User: How does a nanobody grip a largely helical surface where lysines and acidic residues surround a few nonpolar side chains? That is the problem at this site on the divalent-cation tolerance protein CutA, from an unclassified Candidatus Saccharibacteria bacterium.

Target: MSRFCQVWLTVGDKDQADKIASVLLAKQLVACVRQIPTSSDFRWKGKVEHSDEIILLMESSLELFENIEEEVTKLHKYDTFVLEATPISSISKSAQKWLKDELKNV

Starting nanobody: QVQLVETGGGLVQPGGSLKLSCAASGSISSFYEMGWYRQAPGKQRELVATMFSDGSTYSEDSVKGRFTISRDNAKNTVYLQMNSLKPEDTAVYYCNARFRPRSLDNYWGQGTQVTVSS

This is the structural model for those sequences.
Amino acid sequence: MSRFCQVWLTVGDKDQADKIASVLLAKQLVACVRQIPTSSDFRWKGKVEHSDEIILLMESSLELFENIEEEVTKLHKYDTFVLEATPISSISKSAQKWLKDELKNV
Amino acid sequence: QVQLVETGGGLVQPGGSLKLSCAASGSISSFYEMGWYRQAPGKQRELVATMFSDGSTYSEDSVKGRFTISRDNAKNTVYLQMNSLKPEDTAVYYCNARFRPRSLDNYWGQGTQVTVSS
């Protein structure tokens, strides 16, 4: 079973997205950050809200998830944020080598 | 092409202070990010502190409260004030800069040795 995963984080603006991406890449906690503009509808404090946001889609490993959460907690403007990891069941051989080479050893 | 030159390293006693400087050649006003990494013998290079173009900063937990990153835009220079130095801070300190967010075009200095020893 692969230990590699996709990590998902939604942030409220481009400036936050860029800073979080910069720190996570510099610390080798993620190998890649894709920024995907999105429109979100969500429940918040009893109401439905709408916001234009950015999804950070990242490749990492399950062993690094807590480290990622620690860094995001320092950098995210919101006290409540959704950080999720989804295990990767299959990945191309060259990408597997790339992830192994670029991620921080735990 | 940008060249980065670090100065200010040296030998210091535990509890002492040093101030590192990183001077950039060429135009630096458009740097998105400038910062400091360090590498101890036998270890991977690690981020220490960085400053973004809007002046906001990030510092690694192990140095937070002890190290302060600052910038003099007129001199195209970034500083790392290192206080309360510990033996585990011993490393070669490298300056890094990039012009664009998440750019692969990173620029590195040659490094300056910091040794904390009694």

Advisor: A binder has to cover the nonpolar groups while leaving nearby charges a partner or access to water. All structures and binding outcomes here are computed, not measured. Numbering is sequential along each chain, with no antibody scheme, and each trial is compared with the incumbent, the best design so far.

User: The binder's F52, in CDR2, rests against target K19 and S22. Does F52S improve complementarity?

Advisor: No, predicted binding worsens sharply, and no reliable pose emerges. Serine probably leaves empty the space that the ring fills against the helix.

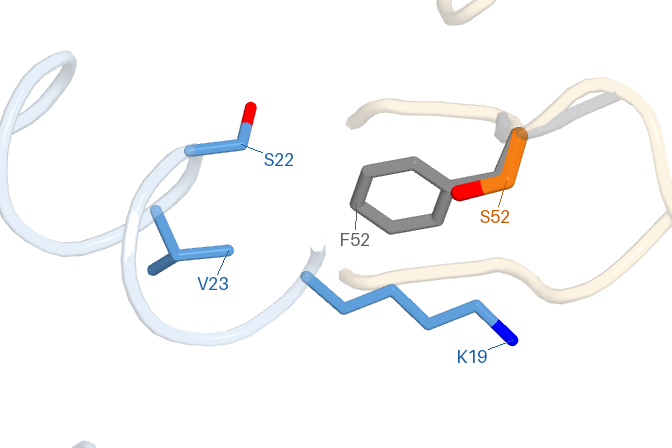
F52S overlaid on the incumbent's pose, with the old side chain gray, the new one orange and target K19, S22 and V23 blue. These views use one predicted model apiece and draw its polar contacts as dashes; the discussion ignores those that don't recur across predictions.

User: True or false: F52W, replacing that same ring on target K19 and S22, strengthens binding.

Advisor: True, predicted binding improves, and this becomes the incumbent. W52 lies against target K19 and V23. The larger ring plausibly covers more nonpolar surface, spanning the lysine's hydrocarbon stem and the valine.

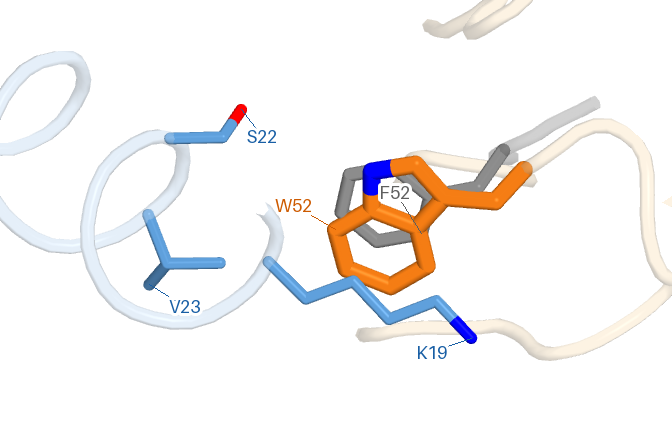
F52W with target K19, S22 and V23.

User: The binder's S56, also in CDR2, hydrogen-bonds to target K19. Is S56A a neutral change?

Advisor: Yes, it is predicted to be about neutral, so the incumbent stays. Alanine only grazes K19. The hydrogen bond seems dispensable, perhaps because the binder's D54 already forms a salt bridge with that lysine.

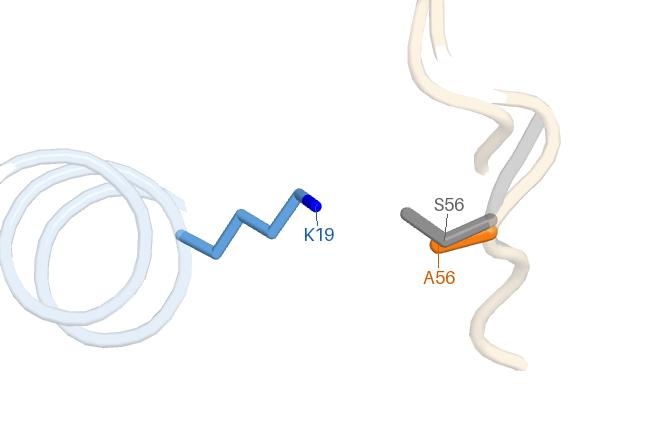
S56A with target K19.

User: Besides S56 on target K19, CDR2 has Y58, which lies on target V23 and E71 and hydrogen-bonds to K27 and E71. Is binding better after S56R/Y58Q, or not?

Advisor: Not better. It is predicted to be far worse, with no dependable pose. Arginine brings positive charge toward K19 and glutamine removes a well-connected ring, but this trial cannot separate the two.

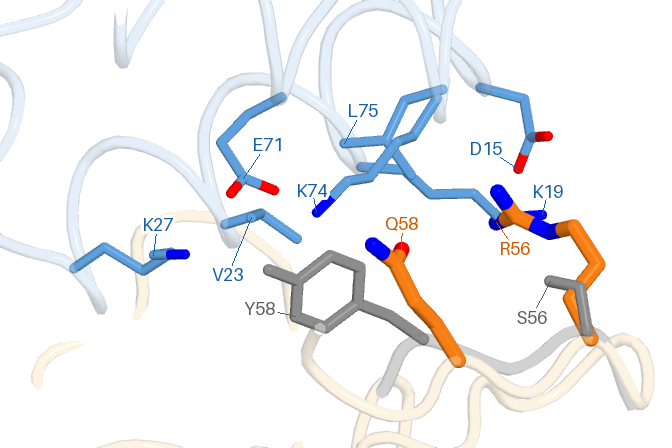
S56R/Y58Q overlaid on the incumbent's pose, with target K19, V23, K27 and E71.

User: The binder's R102, in CDR3, touches target Q35 and sits near the like charge of K14, while Y58 engages V23, K27 and E71. Would Y58T/R102F be preferred over the incumbent?

Advisor: No, the incumbent is predicted to bind far better, and the variant cannot be placed confidently. Threonine is probably too short to reach the tyrosine's partners, though R102F may contribute.

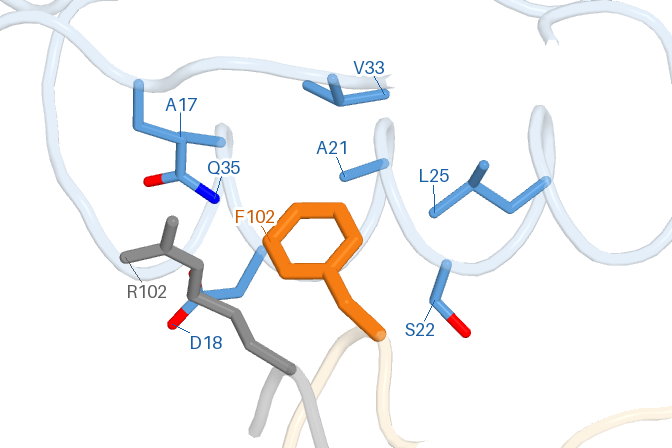
R102F from this variant, overlaid on the incumbent's pose, with target D18, S22 and Q35.

User: Does Y58Q alone improve complementarity where the tyrosine meets target V23, K27 and E71?

Advisor: No, modelled binding is much worse, without a trustworthy pose. This mutation is therefore damaging even without S56R. Glutamine can form hydrogen bonds, but it likely lacks the reach and flat face to do so while covering V23.

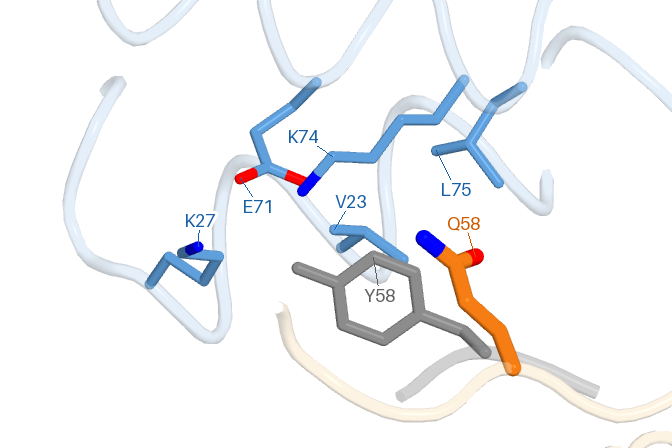
Y58Q overlaid on the incumbent's pose, with target V23, K27 and E71.

User: True or false: S56V, giving up the serine's hydrogen bond to target K19, strengthens binding.

Advisor: False; predicted binding is essentially unchanged, and serine stays. Valine nestles against K19, and the binder's D61 comes near the like charge of target E70. Taken with alanine, this suggests that position 56 accepts small side chains, polar or not.

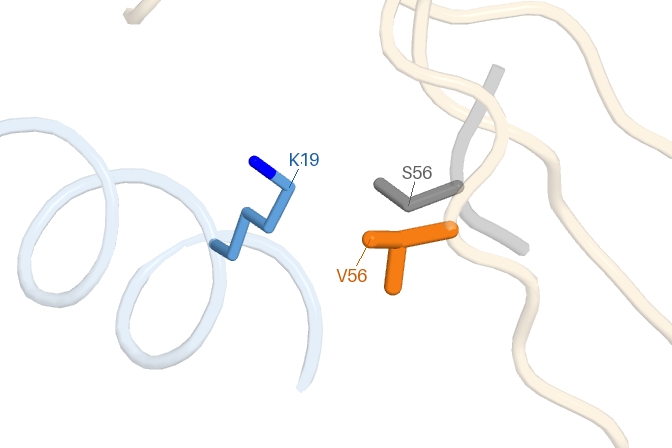
S56V with target K19.

User: The binder's W52 covers target K19 and V23, and S56 bonds to K19. Is W52L/S56V neutral?

Advisor: No, it is predicted to be strongly detrimental, and no convincing pose is found. Since S56V alone is tolerated, leucine is the likely cause. Being nonpolar seems insufficient at 52 without a broad, flat ring.

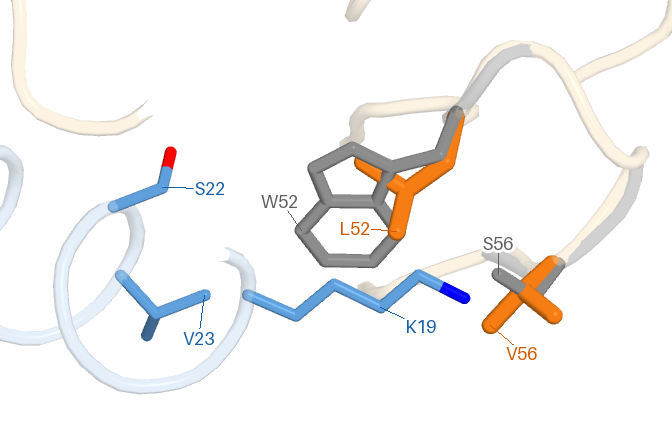
W52L/S56V overlaid on the incumbent's pose, with target K19, S22 and V23.

User: Neither the binder's M34, in CDR1, nor its F99, in CDR3, keeps steady contact with the target. Is binding better after M34V/F99P, or not?

Advisor: Better, according to the prediction, and both mutations are carried forward. Neither new residue holds a target contact. The binder's P101 loses its packing on target D18, and D61 approaches the like charge of E70, so the contacts do not explain the gain. Valine might alter internal packing and proline might stiffen CDR3, but neither can be credited alone.

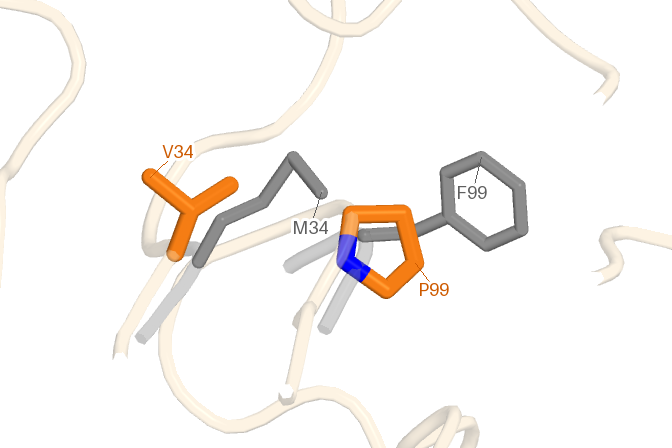
M34V/F99P, with no target residue close enough to draw.

User: W52 sits on target K19 and V23, while the new P99 has no steady partner. Would W52Y/P99T be preferred over the incumbent?

Advisor: No, the incumbent is expected to bind much better, and the variant's pose is uncertain. Tyrosine changes the ring's shape and polarity, and threonine may loosen CDR3. Either could be responsible.

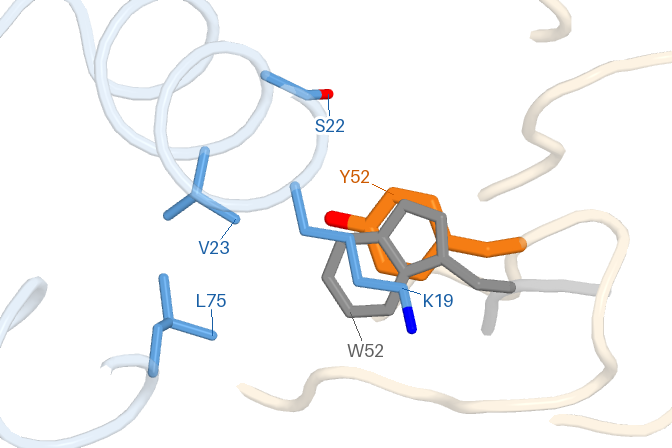
W52Y from this variant, with target K19, S22, V23 and L75.

User: W52 and Y58 both touch target V23, the first also meeting K19 and the second K27 and E71. Does W52E/Y58I improve complementarity?

Advisor: No, predicted binding falls steeply, with no credible pose. Glutamate could in principle pair with K19, but it covers nonpolar surface poorly, and isoleucine cannot make the tyrosine's hydrogen bonds. Their separate costs are unknown.

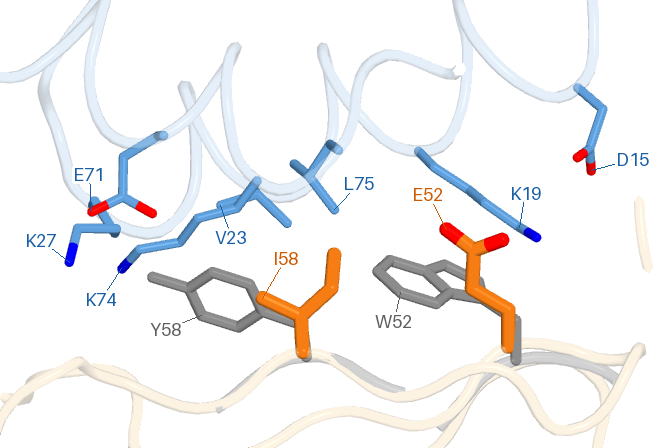
W52E/Y58I overlaid on the incumbent's pose, with target K19, V23, K27 and E71.

User: Y58 bonds to target K27 and E71 over V23, and R102 lies near target K14. True or false: Y58K/R102Y strengthens binding.

Advisor: False; computed binding gets far weaker, and the pose is unresolved. A lysine at 58 might attract E71, but it would also face K27 and give up the ring. That is a plausible cause, although R102Y is not tested alone.

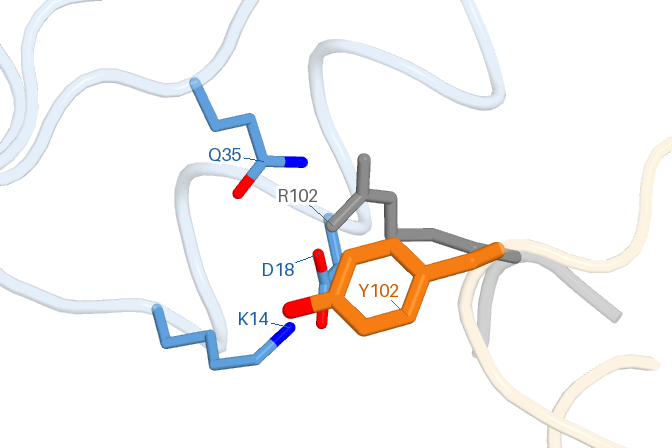
R102Y from this variant, overlaid on the incumbent's pose, with target K14, D18 and Q35.

User: The binder's Y32, in CDR1, brushes target D15, D18 and K19, and P101 just reaches D18. Is Y32Q/P101Y neutral?

Advisor: No, it is predicted to be detrimental. Neither new residue keeps a steady target contact, and the binder's D61 is no longer close to the like charge of target E71. The lost light contacts may matter, or removing proline may reshape CDR3.

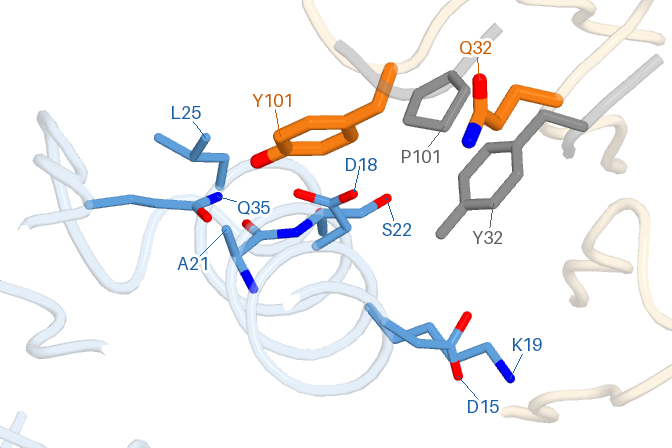
Y32Q/P101Y with target D15, D18, K19 and S22.

User: R102 has the positive charge of target K14 nearby. Is binding better after R102K, or not?

Advisor: Not better; the prediction is worse. Lysine remains near K14, so the like-charge pairing persists. The contacts do not explain the drop, though lysine's more concentrated charge may be harder to accommodate.

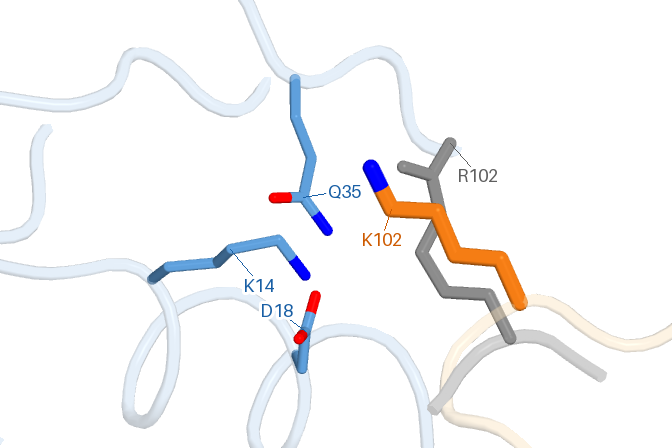
R102K with target K14, D18 and Q35.

User: Would W52Y alone, replacing the tryptophan on target K19 and V23, be preferred over the incumbent?

Advisor: No, the incumbent is predicted to bind far better, and the variant finds no reliable pose. W52Y thus does harm without P99T. Phenylalanine supports a pose in the starting design, so the hydroxyl is the suspect: it may clash or be buried without a partner.

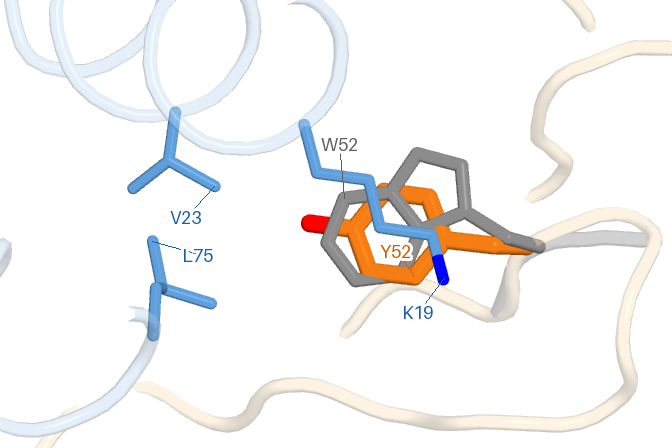
W52Y overlaid on the incumbent's pose, with target K19, V23 and L75.

User: Does Y58D improve complementarity at the tyrosine's spot against target V23, K27 and E71?

Advisor: No, modelled binding worsens greatly, leaving no dependable pose. Aspartate is probably too short to cover V23, and any attraction to K27 could be offset by repulsion from E71.

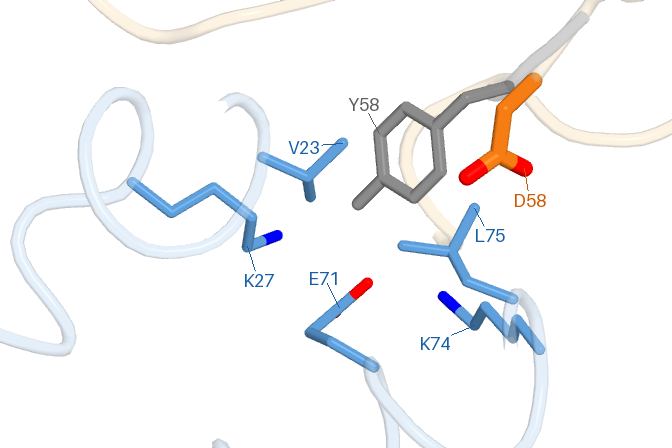
Y58D overlaid on the incumbent's pose, with target V23, K27 and E71.

User: Y32 skims target D15, D18 and K19, and R102 sits by K14. True or false: Y32F/R102H strengthens binding.

Advisor: True, predicted binding improves, and the pair enters the incumbent. F32 packs against target D18 and S22, while H102 lightly touches K14, D18 and Q35. The binder's W52 now also reaches target L75, and P101 settles back onto D18. Losing the hydroxyl may let the ring at 32 sit closer, and a mostly uncharged histidine should ease repulsion from K14, but their contributions are not separated.

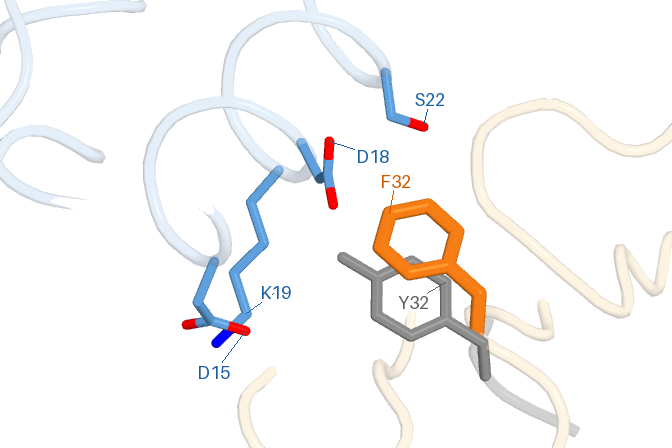
Y32F from this variant, with target D15, D18, K19 and S22.

User: H102 grazes target K14, D18 and Q35, and Y58 still engages V23, K27 and E71. Is Y58D/H102S neutral?

Advisor: No, it is predicted to be severely detrimental, with no convincing pose. Y58D alone does similar damage to the previous incumbent, so this says little about serine at 102.

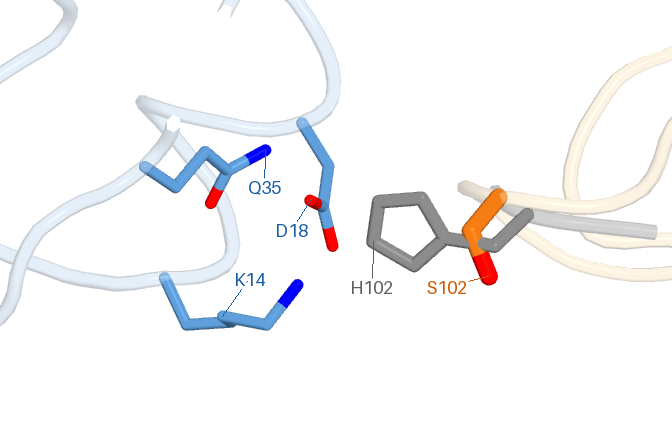
H102S from this variant, overlaid on the incumbent's pose, with target K14, D18 and Q35.

User: Which design is best overall?

Advisor: The one carrying Y32F/M34V/F52W/F99P/R102H. It is predicted to bind far better than the starting nanobody, with moderate confidence in the modelled interface.

Final nanobody: QVQLVETGGGLVQPGGSLKLSCAASGSISSFFEVGWYRQAPGKQRELVATMWSDGSTYSEDSVKGRFTISRDNAKNTVYLQMNSLKPEDTAVYYCNARPRPHSLDNYWGQGTQVTVSS

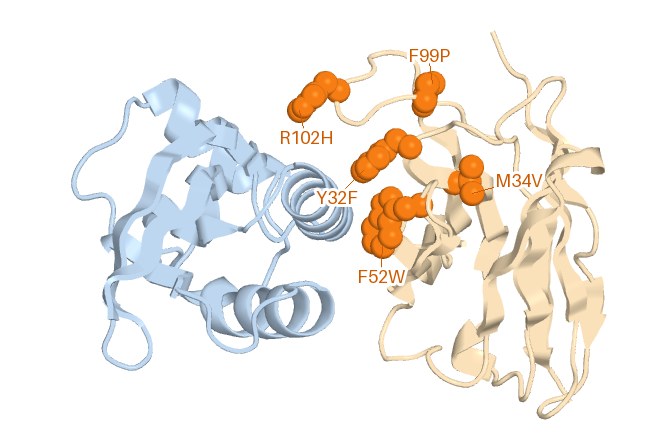
The final complex, with the target pale blue, the binder pale orange and the side chains that differ from the start as orange spheres.

User: What does this target want from a binder?

Advisor: The predictions favor two aromatic anchors in CDR2. At binder position 52, tryptophan does best, covering target K19, V23 and L75; phenylalanine is workable, while serine and tyrosine fare badly, as do the pairs containing leucine or glutamate. At 58 they favor tyrosine, whose ring packs on target V23 and E71 while its hydroxyl can bond to K27 and E71. Every variant that replaces it loses its pose, though no other aromatic is tried there.

Around these anchors, the model keeps binder D54, E60 and D61 in salt bridges with target K19, K27 and K74, E33 hydrogen-bonded to S22, and Y37 and L47 against A26. None of these is mutated, so their importance is untested. Position 56 accepts serine, alanine or valine.

The predictions also favor F32 with H102 near target D18, and V34 with P99 away from direct contact, each supported only as a pair. They argue against lysine at 102 beside target K14, against replacing the ring at 32 and the proline at 101 together, and above all against trading either anchor for a small or charged side chain.